Engineer: The target is a bacterial acetyltransferase: MGEIERQLAERVRAACVQAALDAYEDAGLSGLCAEGRWEYTIGVLRRLDLEPLLAACAPEESGPEGRRPEGG

The starting nanobody, numbered sequentially along its chain, is: QVQLQESGGGLVQPGGSLRLSCAASGRTISNSLASWFRQAPGKEREFVAVASSGNGFRFYADSVQGRFTVSRDDAKNTVYLQMNSLKPEDTAVYYCAIYYVGRSRDRELYWGQGTQVTVSS

Analyst: All structures and binding outcomes here are computed predictions rather than measurements.

Engineer: In CDR2, the binder's Phe59 packs against the target's Leu32, Cys33, Glu35, Gly36 and Glu39. Which way does binding move with F59W?

Analyst: Predicted binding improves, and this mutant becomes the parent sequence. Trp59 touches the same patch except Cys33, so the contacts alone don't explain the gain. Its broader ring may cover the surface better.

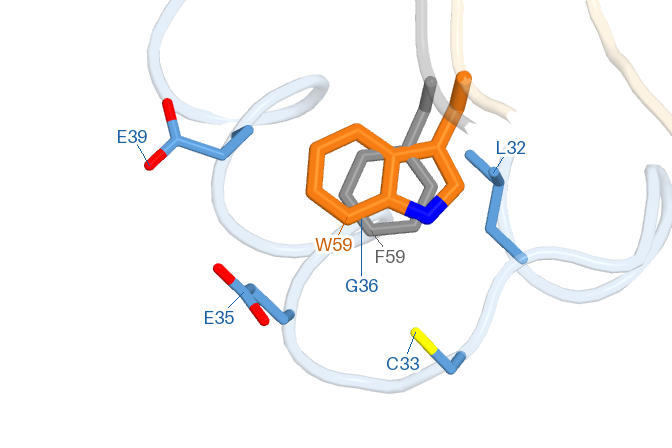
F59W beside target Leu32, Cys33, Glu35, Gly36 and Glu39, with the old side chain gray, the new one orange and target residues blue. Each close-up shows one of several predicted models, with close polar atoms joined by dashes; the description keeps to bonds found in a majority of the models.

Engineer: Asn55, also in CDR2, rests against the target's Arg47. Would N55S hurt?

Analyst: No, it should actually help, so the swap is kept. Ser55 still meets Arg47. A smaller polar side chain may fit more easily, though no new contact shows why.

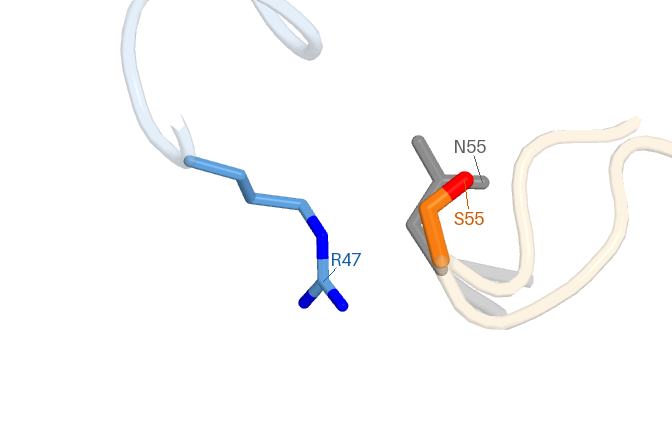
N55S beside target Arg47.

Engineer: The binder's Phe57 lies against target Leu32, Glu39 and Tyr40. How does binding shift, if at all, with F57L?

Analyst: It shifts sharply downward in the prediction, and the parent sequence stays. Leu57 holds only Tyr40, which the binder's Ser52 now touches too. Leucine is hydrophobic, but apparently lacks the ring's reach across this patch.

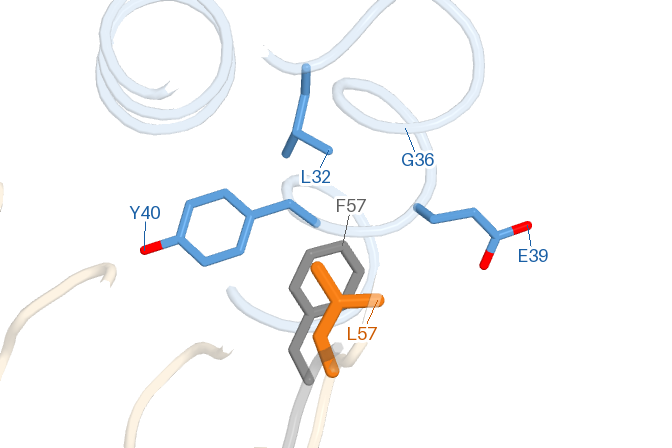
F57L with target Leu32, Gly36, Glu39 and Tyr40.

Engineer: Leu33 in CDR1 packs on target Asp26, Ser30 and Tyr40. In CDR2, Gly54 has no steady partner and Ser55 meets target Arg47. What direction do L33V, G54S and S55T take together?

Analyst: Computed binding deteriorates greatly, so none is kept. The mutant has no reliable docked position. Valine may be too short to replace leucine, but the swaps can't be separated.

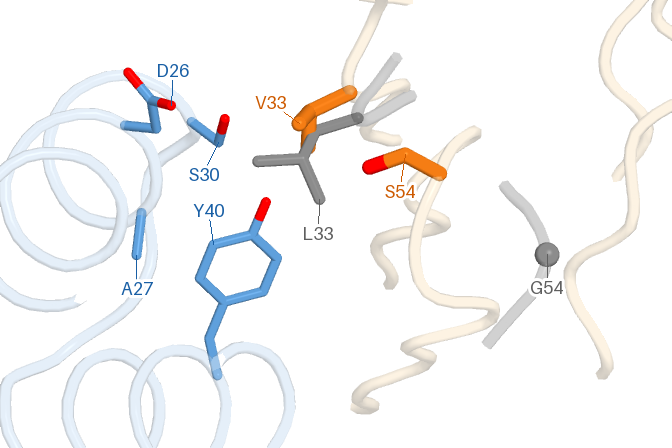
L33V and G54S with target Asp26, Ala27, Ser30 and Tyr40.

Engineer: Take binder Leu33 and Gly54 again, plus Ser35, which hydrogen-bonds to the backbone of target Ser30. Would L33K, S35T and G54P hurt?

Analyst: Yes, they're predicted to hurt badly, and are dropped. Again no convincing complex emerges. A charge at a packing site, a crowded hydrogen bond or a proline-constrained loop could each be responsible.

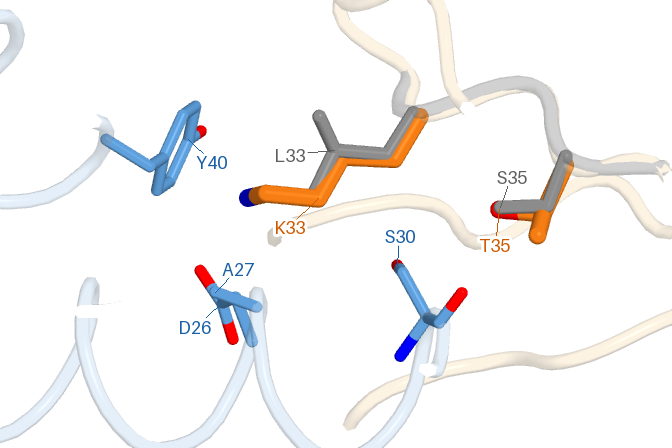
L33K and S35T laid onto the parent sequence's pose, with target Asp26, Ala27, Ser30 and Tyr40.

Engineer: In CDR3, Tyr99 hydrogen-bonds to target Asp26 and packs against it and Leu29. Does Y99V shift binding?

Analyst: The modelled shift is upward, giving a new parent sequence. Val99 sits against target Leu29 and Ser30, while the backbone of binder Gly102 now bonds to Asp26. The binder's Trp59 also reaches target Cys33, and its Arg107 packs on Glu25. Removing the bulky ring probably lets the loop settle more snugly.

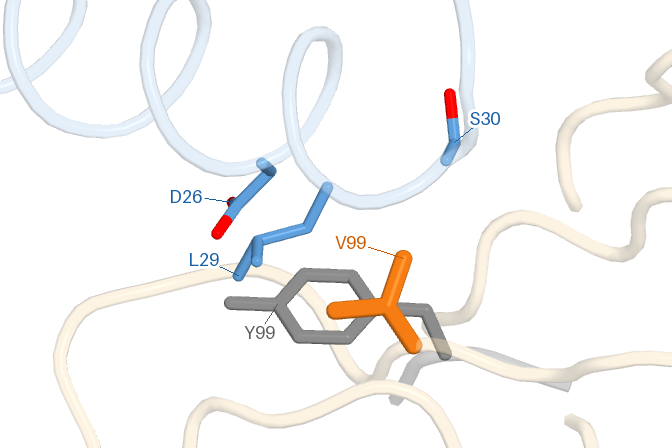
Y99V with target Asp26, Leu29 and Ser30.

Engineer: Binder Ser55 touches target Arg47, Trp59 covers its patch from Leu32 to Glu39, and Val101 in CDR3 touches Asp26. Which way do S55D, W59F and V101P go?

Analyst: Predicted binding deteriorates, so the parent sequence stands. Asp55 gains a salt bridge to Arg47, and Phe59 and Pro101 retain the old contacts, but binder Arg107 loses its bridge to target Glu25. Undoing the earlier tryptophan gain plausibly contributes.

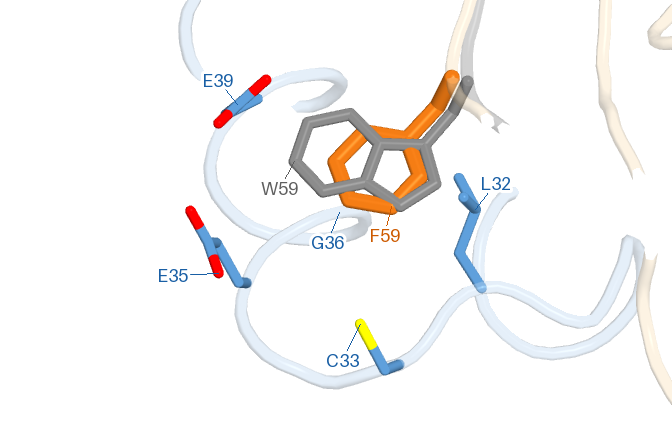
W59F with target Leu32, Cys33, Glu35, Gly36 and Glu39.

Engineer: Would W59L alone, at that same patch, weaken the binder's hold?

Analyst: Yes, a large loss is expected, and tryptophan stays. Leu59 reaches only target Leu32, and binder Val99 slips off Ser30. Target Gly36 has no side chain, so it likely leaves a flat stretch of helix that a ring covers better.

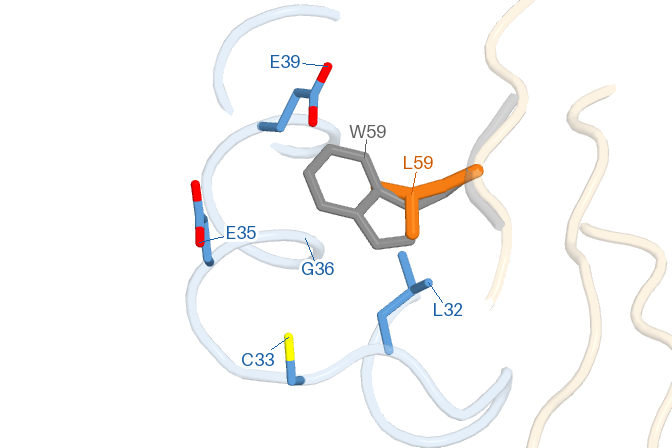
W59L with target Leu32, Cys33, Glu35, Gly36 and Glu39.

Engineer: Binder Phe57 packs on target Leu32, Glu39 and Tyr40. In CDR3, Arg103 grazes target Gln18 and Asp22, and Leu109 rests on Leu29. How does binding shift with F57Y, R103L and L109P?

Analyst: Upward, by prediction, and all three join the parent sequence. Tyr57 keeps the ring's packing and adds a hydrogen bond to the backbone of target Gly36. Leu103 has no steady partner, and Pro109 only brushes Leu29.

CDR3's contacts also rearrange. Arg105 takes over the salt bridge to target Asp22 from Arg107, and Val99 reaches Asp26, while Gly102 loses its hydrogen bond and Arg107 its packing on Glu25. The tyrosine hydroxyl is an appealing explanation, but no mutant isolates it.

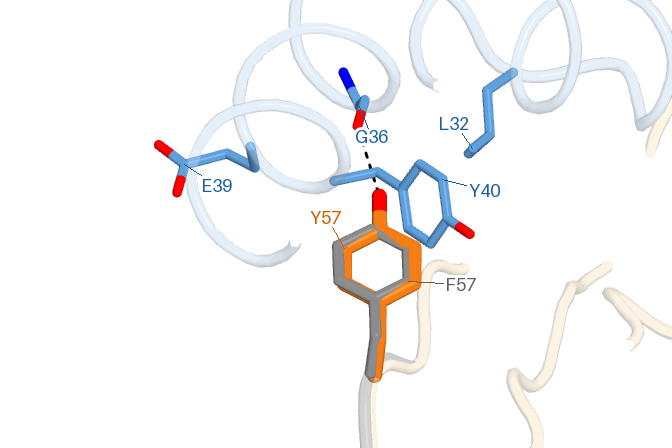
F57Y with target Leu32, Gly36, Glu39 and Tyr40.

Engineer: Binder Ser35 bonds to the target's Ser30 backbone, while Ser52 and Pro109 only skim target Tyr40 and Leu29, respectively. What direction do S35R, S52A and P109N take?

Analyst: Modelled binding deteriorates severely, and they are discarded. No trustworthy pose remains. Arginine may be too large for the serine's place near the target backbone, though that is only a suspicion.

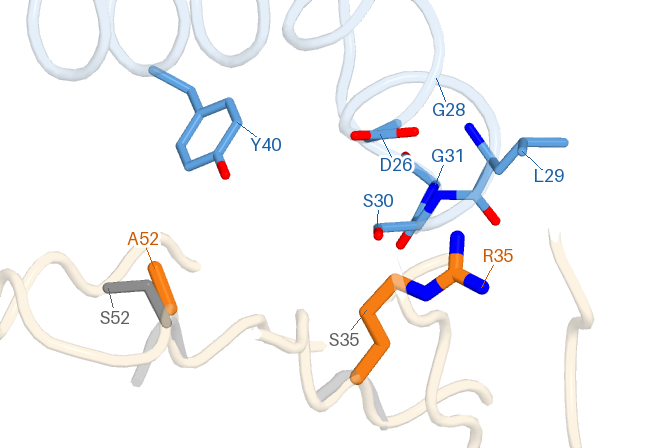
S35R and S52A laid onto the parent sequence's pose, with target Asp26, Gly28, Leu29, Ser30, Gly31 and Tyr40.

Engineer: Binder Trp59 covers its usual patch, Val101 meets target Asp26, and Arg107 forms a salt bridge with Glu25. Would W59Y, V101L and R107I hurt?

Analyst: Yes, the predicted harm is large, and the parent sequence remains. The mutant can't be placed with confidence. It shrinks a ring and removes a positive charge facing an acidic helix, and either could matter, as could the longer Leu101.

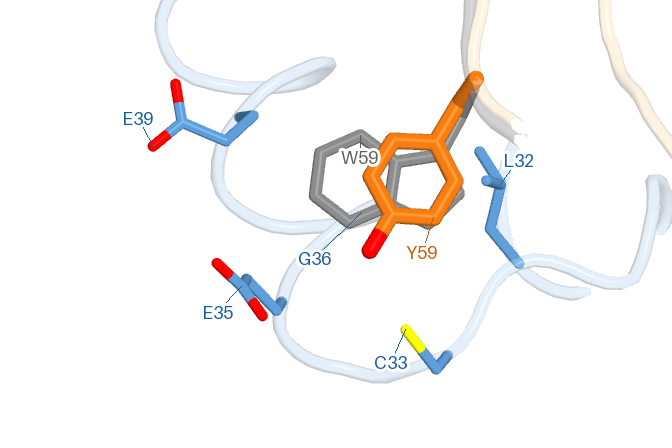
W59Y laid onto the parent sequence's pose, with target Leu32, Cys33, Glu35, Gly36 and Glu39.

Engineer: Tyr100 in CDR3 makes only glancing contact with target Asp26. Does Y100W shift anything?

Analyst: Computed binding shifts downward, so tyrosine stays. Trp100 is just as peripheral, but binder Arg105 gives up target Asp22 to Arg107, which also packs on Glu25, and binder Val99 loses Ser30. The larger ring may act indirectly by reshaping the loop.

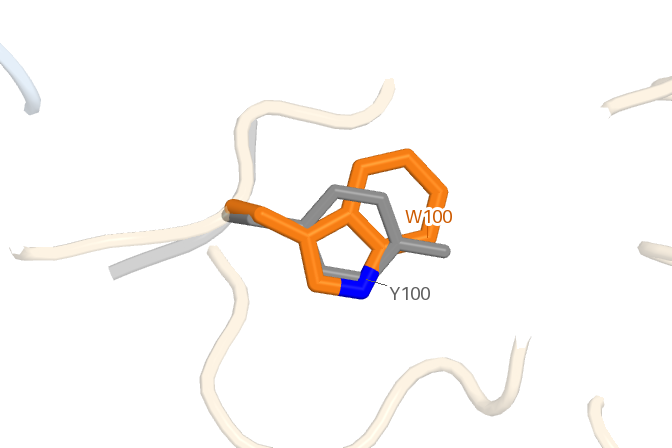
Y100W, with no target residue close enough to be drawn.

Engineer: Binder Tyr57 packs on target Leu32, Glu39 and Tyr40 and bonds to Gly36. Tyr100 skims target Asp26, and Arg107 pairs with Glu25. Which way do Y57V, Y100N and R107F go?

Analyst: Predicted binding deteriorates steeply, and none carries forward. The binder's placement becomes uncertain. Losing the ring at 57 fits the earlier leucine result, but the other swaps may contribute.

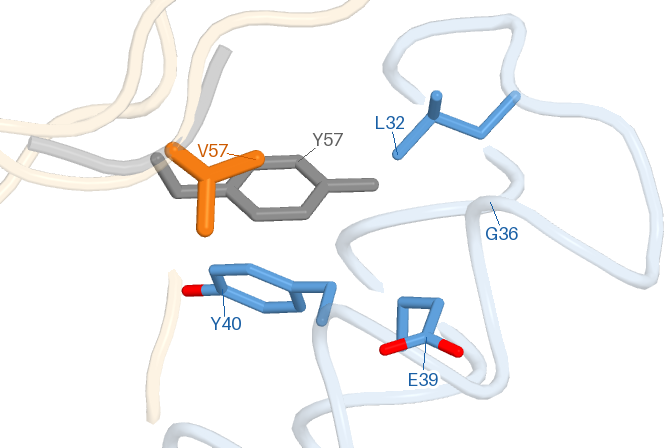
Y57V laid onto the parent sequence's pose, with target Leu32, Gly36, Glu39 and Tyr40.

Engineer: Ser52 in CDR2 just brushes target Tyr40. Would S52A hurt on its own?

Analyst: No, the prediction shows no real effect, and the parent sequence keeps serine. Ala52 makes the same faint contact, so the hydroxyl seems dispensable. That points toward S35R or P109N in the earlier mutant containing this swap.

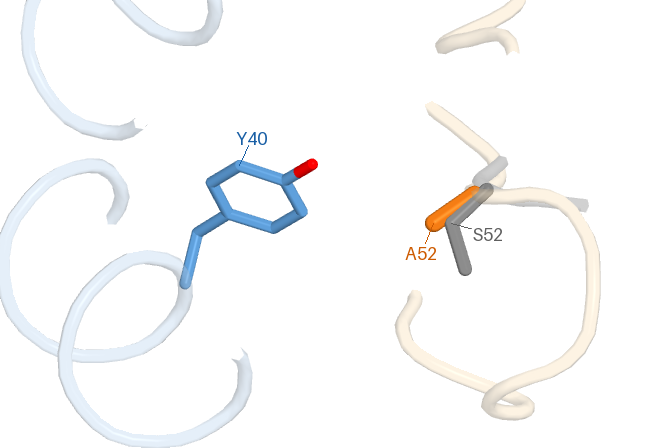
S52A beside target Tyr40.

Engineer: Binder Val99 packs against target Asp26, Leu29 and Ser30. How does binding shift with V99I?

Analyst: It isn't expected to shift appreciably, so valine stays. Ile99 touches the same residues, and binder Pro109 settles against Leu29. The site seems to accept either branched aliphatic side chain.

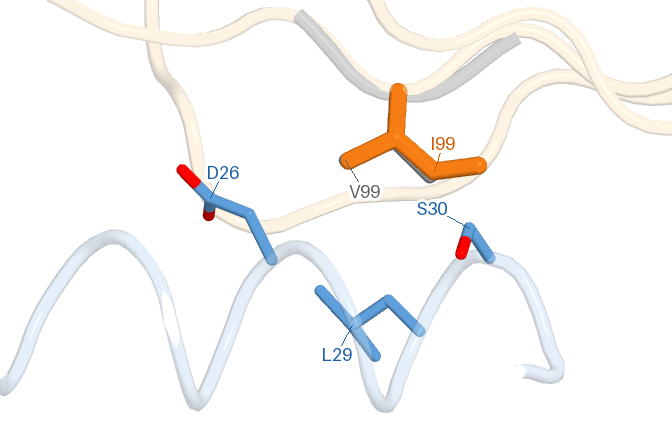
V99I with target Asp26, Leu29 and Ser30.

Engineer: Binder Trp59 spans target Leu32, Cys33, Glu35, Gly36 and Glu39. What direction does W59V take?

Analyst: Modelled binding deteriorates heavily, and the swap is rejected. Val59 reaches only Leu32, and binder Tyr57 loses Glu39. The binder's Arg107 gains salt bridges to target Asp22 and Asp26 as Arg105 leaves Asp22, but this apparently can't offset the missing ring.

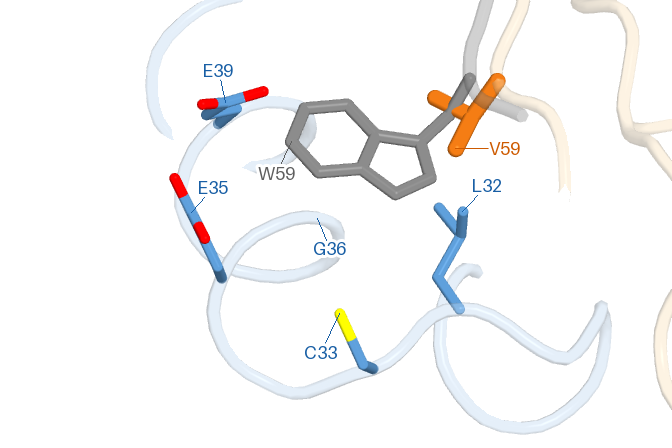
W59V with target Leu32, Cys33, Glu35, Gly36 and Glu39.

Engineer: Binder Ser55 touches target Arg47, Tyr100 grazes Asp26, and Arg107 bridges to Glu25. Would S55A, Y100F and R107Q hurt?

Analyst: Yes, they're predicted to hurt, leaving the parent sequence unchanged. Ala55 loses steady contact, Phe100 stays marginal, and Gln107 merely brushes target Glu25 and Leu29. The lost charge pair is a plausible cause, though it isn't isolated.

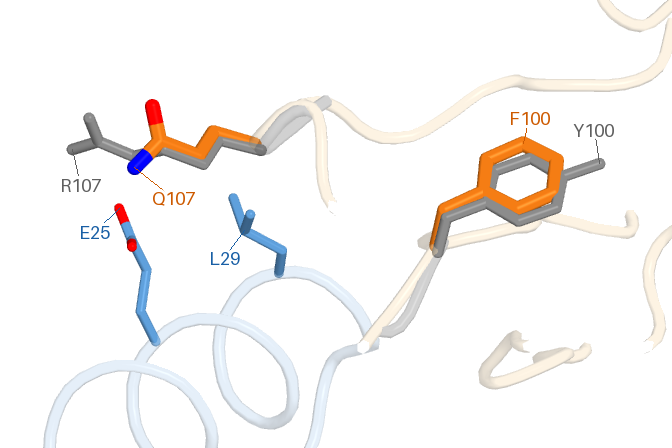
R107Q and Y100F with target Glu25 and Leu29.

Engineer: Which design comes out best, and what does this target want?

Analyst: The best carries F59W, N55S, Y99V, F57Y, R103L and L109P, and is predicted to bind far better than the start: QVQLQESGGGLVQPGGSLRLSCAASGRTISNSLASWFRQAPGKEREFVAVASSGSGYRWYADSVQGRFTVSRDDAKNTVYLQMNSLKPEDTAVYYCAIVYVGLSRDREPYWGQGTQVTVSS

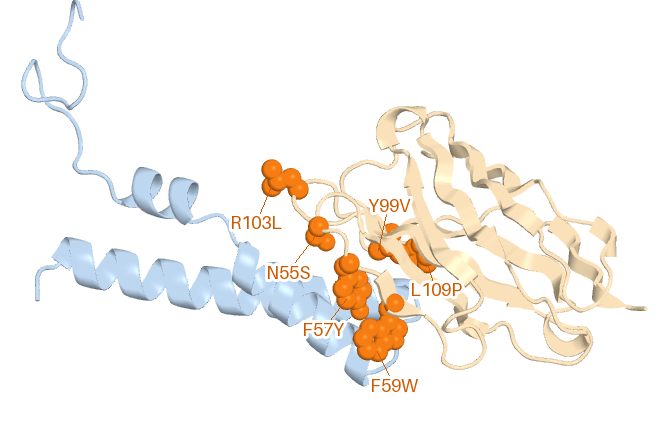
The final complex, with the target pale blue, the binder pale orange and side chains that differ from the start as orange spheres.

Analyst: The predictions favor aromatic rings in CDR2 over the target's Leu32 to Tyr40 stretch: tryptophan at 59, and tyrosine or phenylalanine at 57. They prefer valine or isoleucine at binder position 99, against target Leu29 and Ser30, and serine over asparagine at 55. The binder's Arg105 and Arg107 complement the target's acidic Asp22, Glu25 and Asp26, though neither is tested alone.

Binder Leu33 and Ser35 hold the area around target Ser30, Val101 meets Asp26, and Phe37, Phe47 and Val50 cradle target Gly31 and Leu32. The predictions argue most clearly against aliphatic replacements at binder positions 57 and 59, and also against tryptophan at 100. Changing Leu33, Ser35 or Arg107 looks risky too, but that evidence comes only from combined swaps.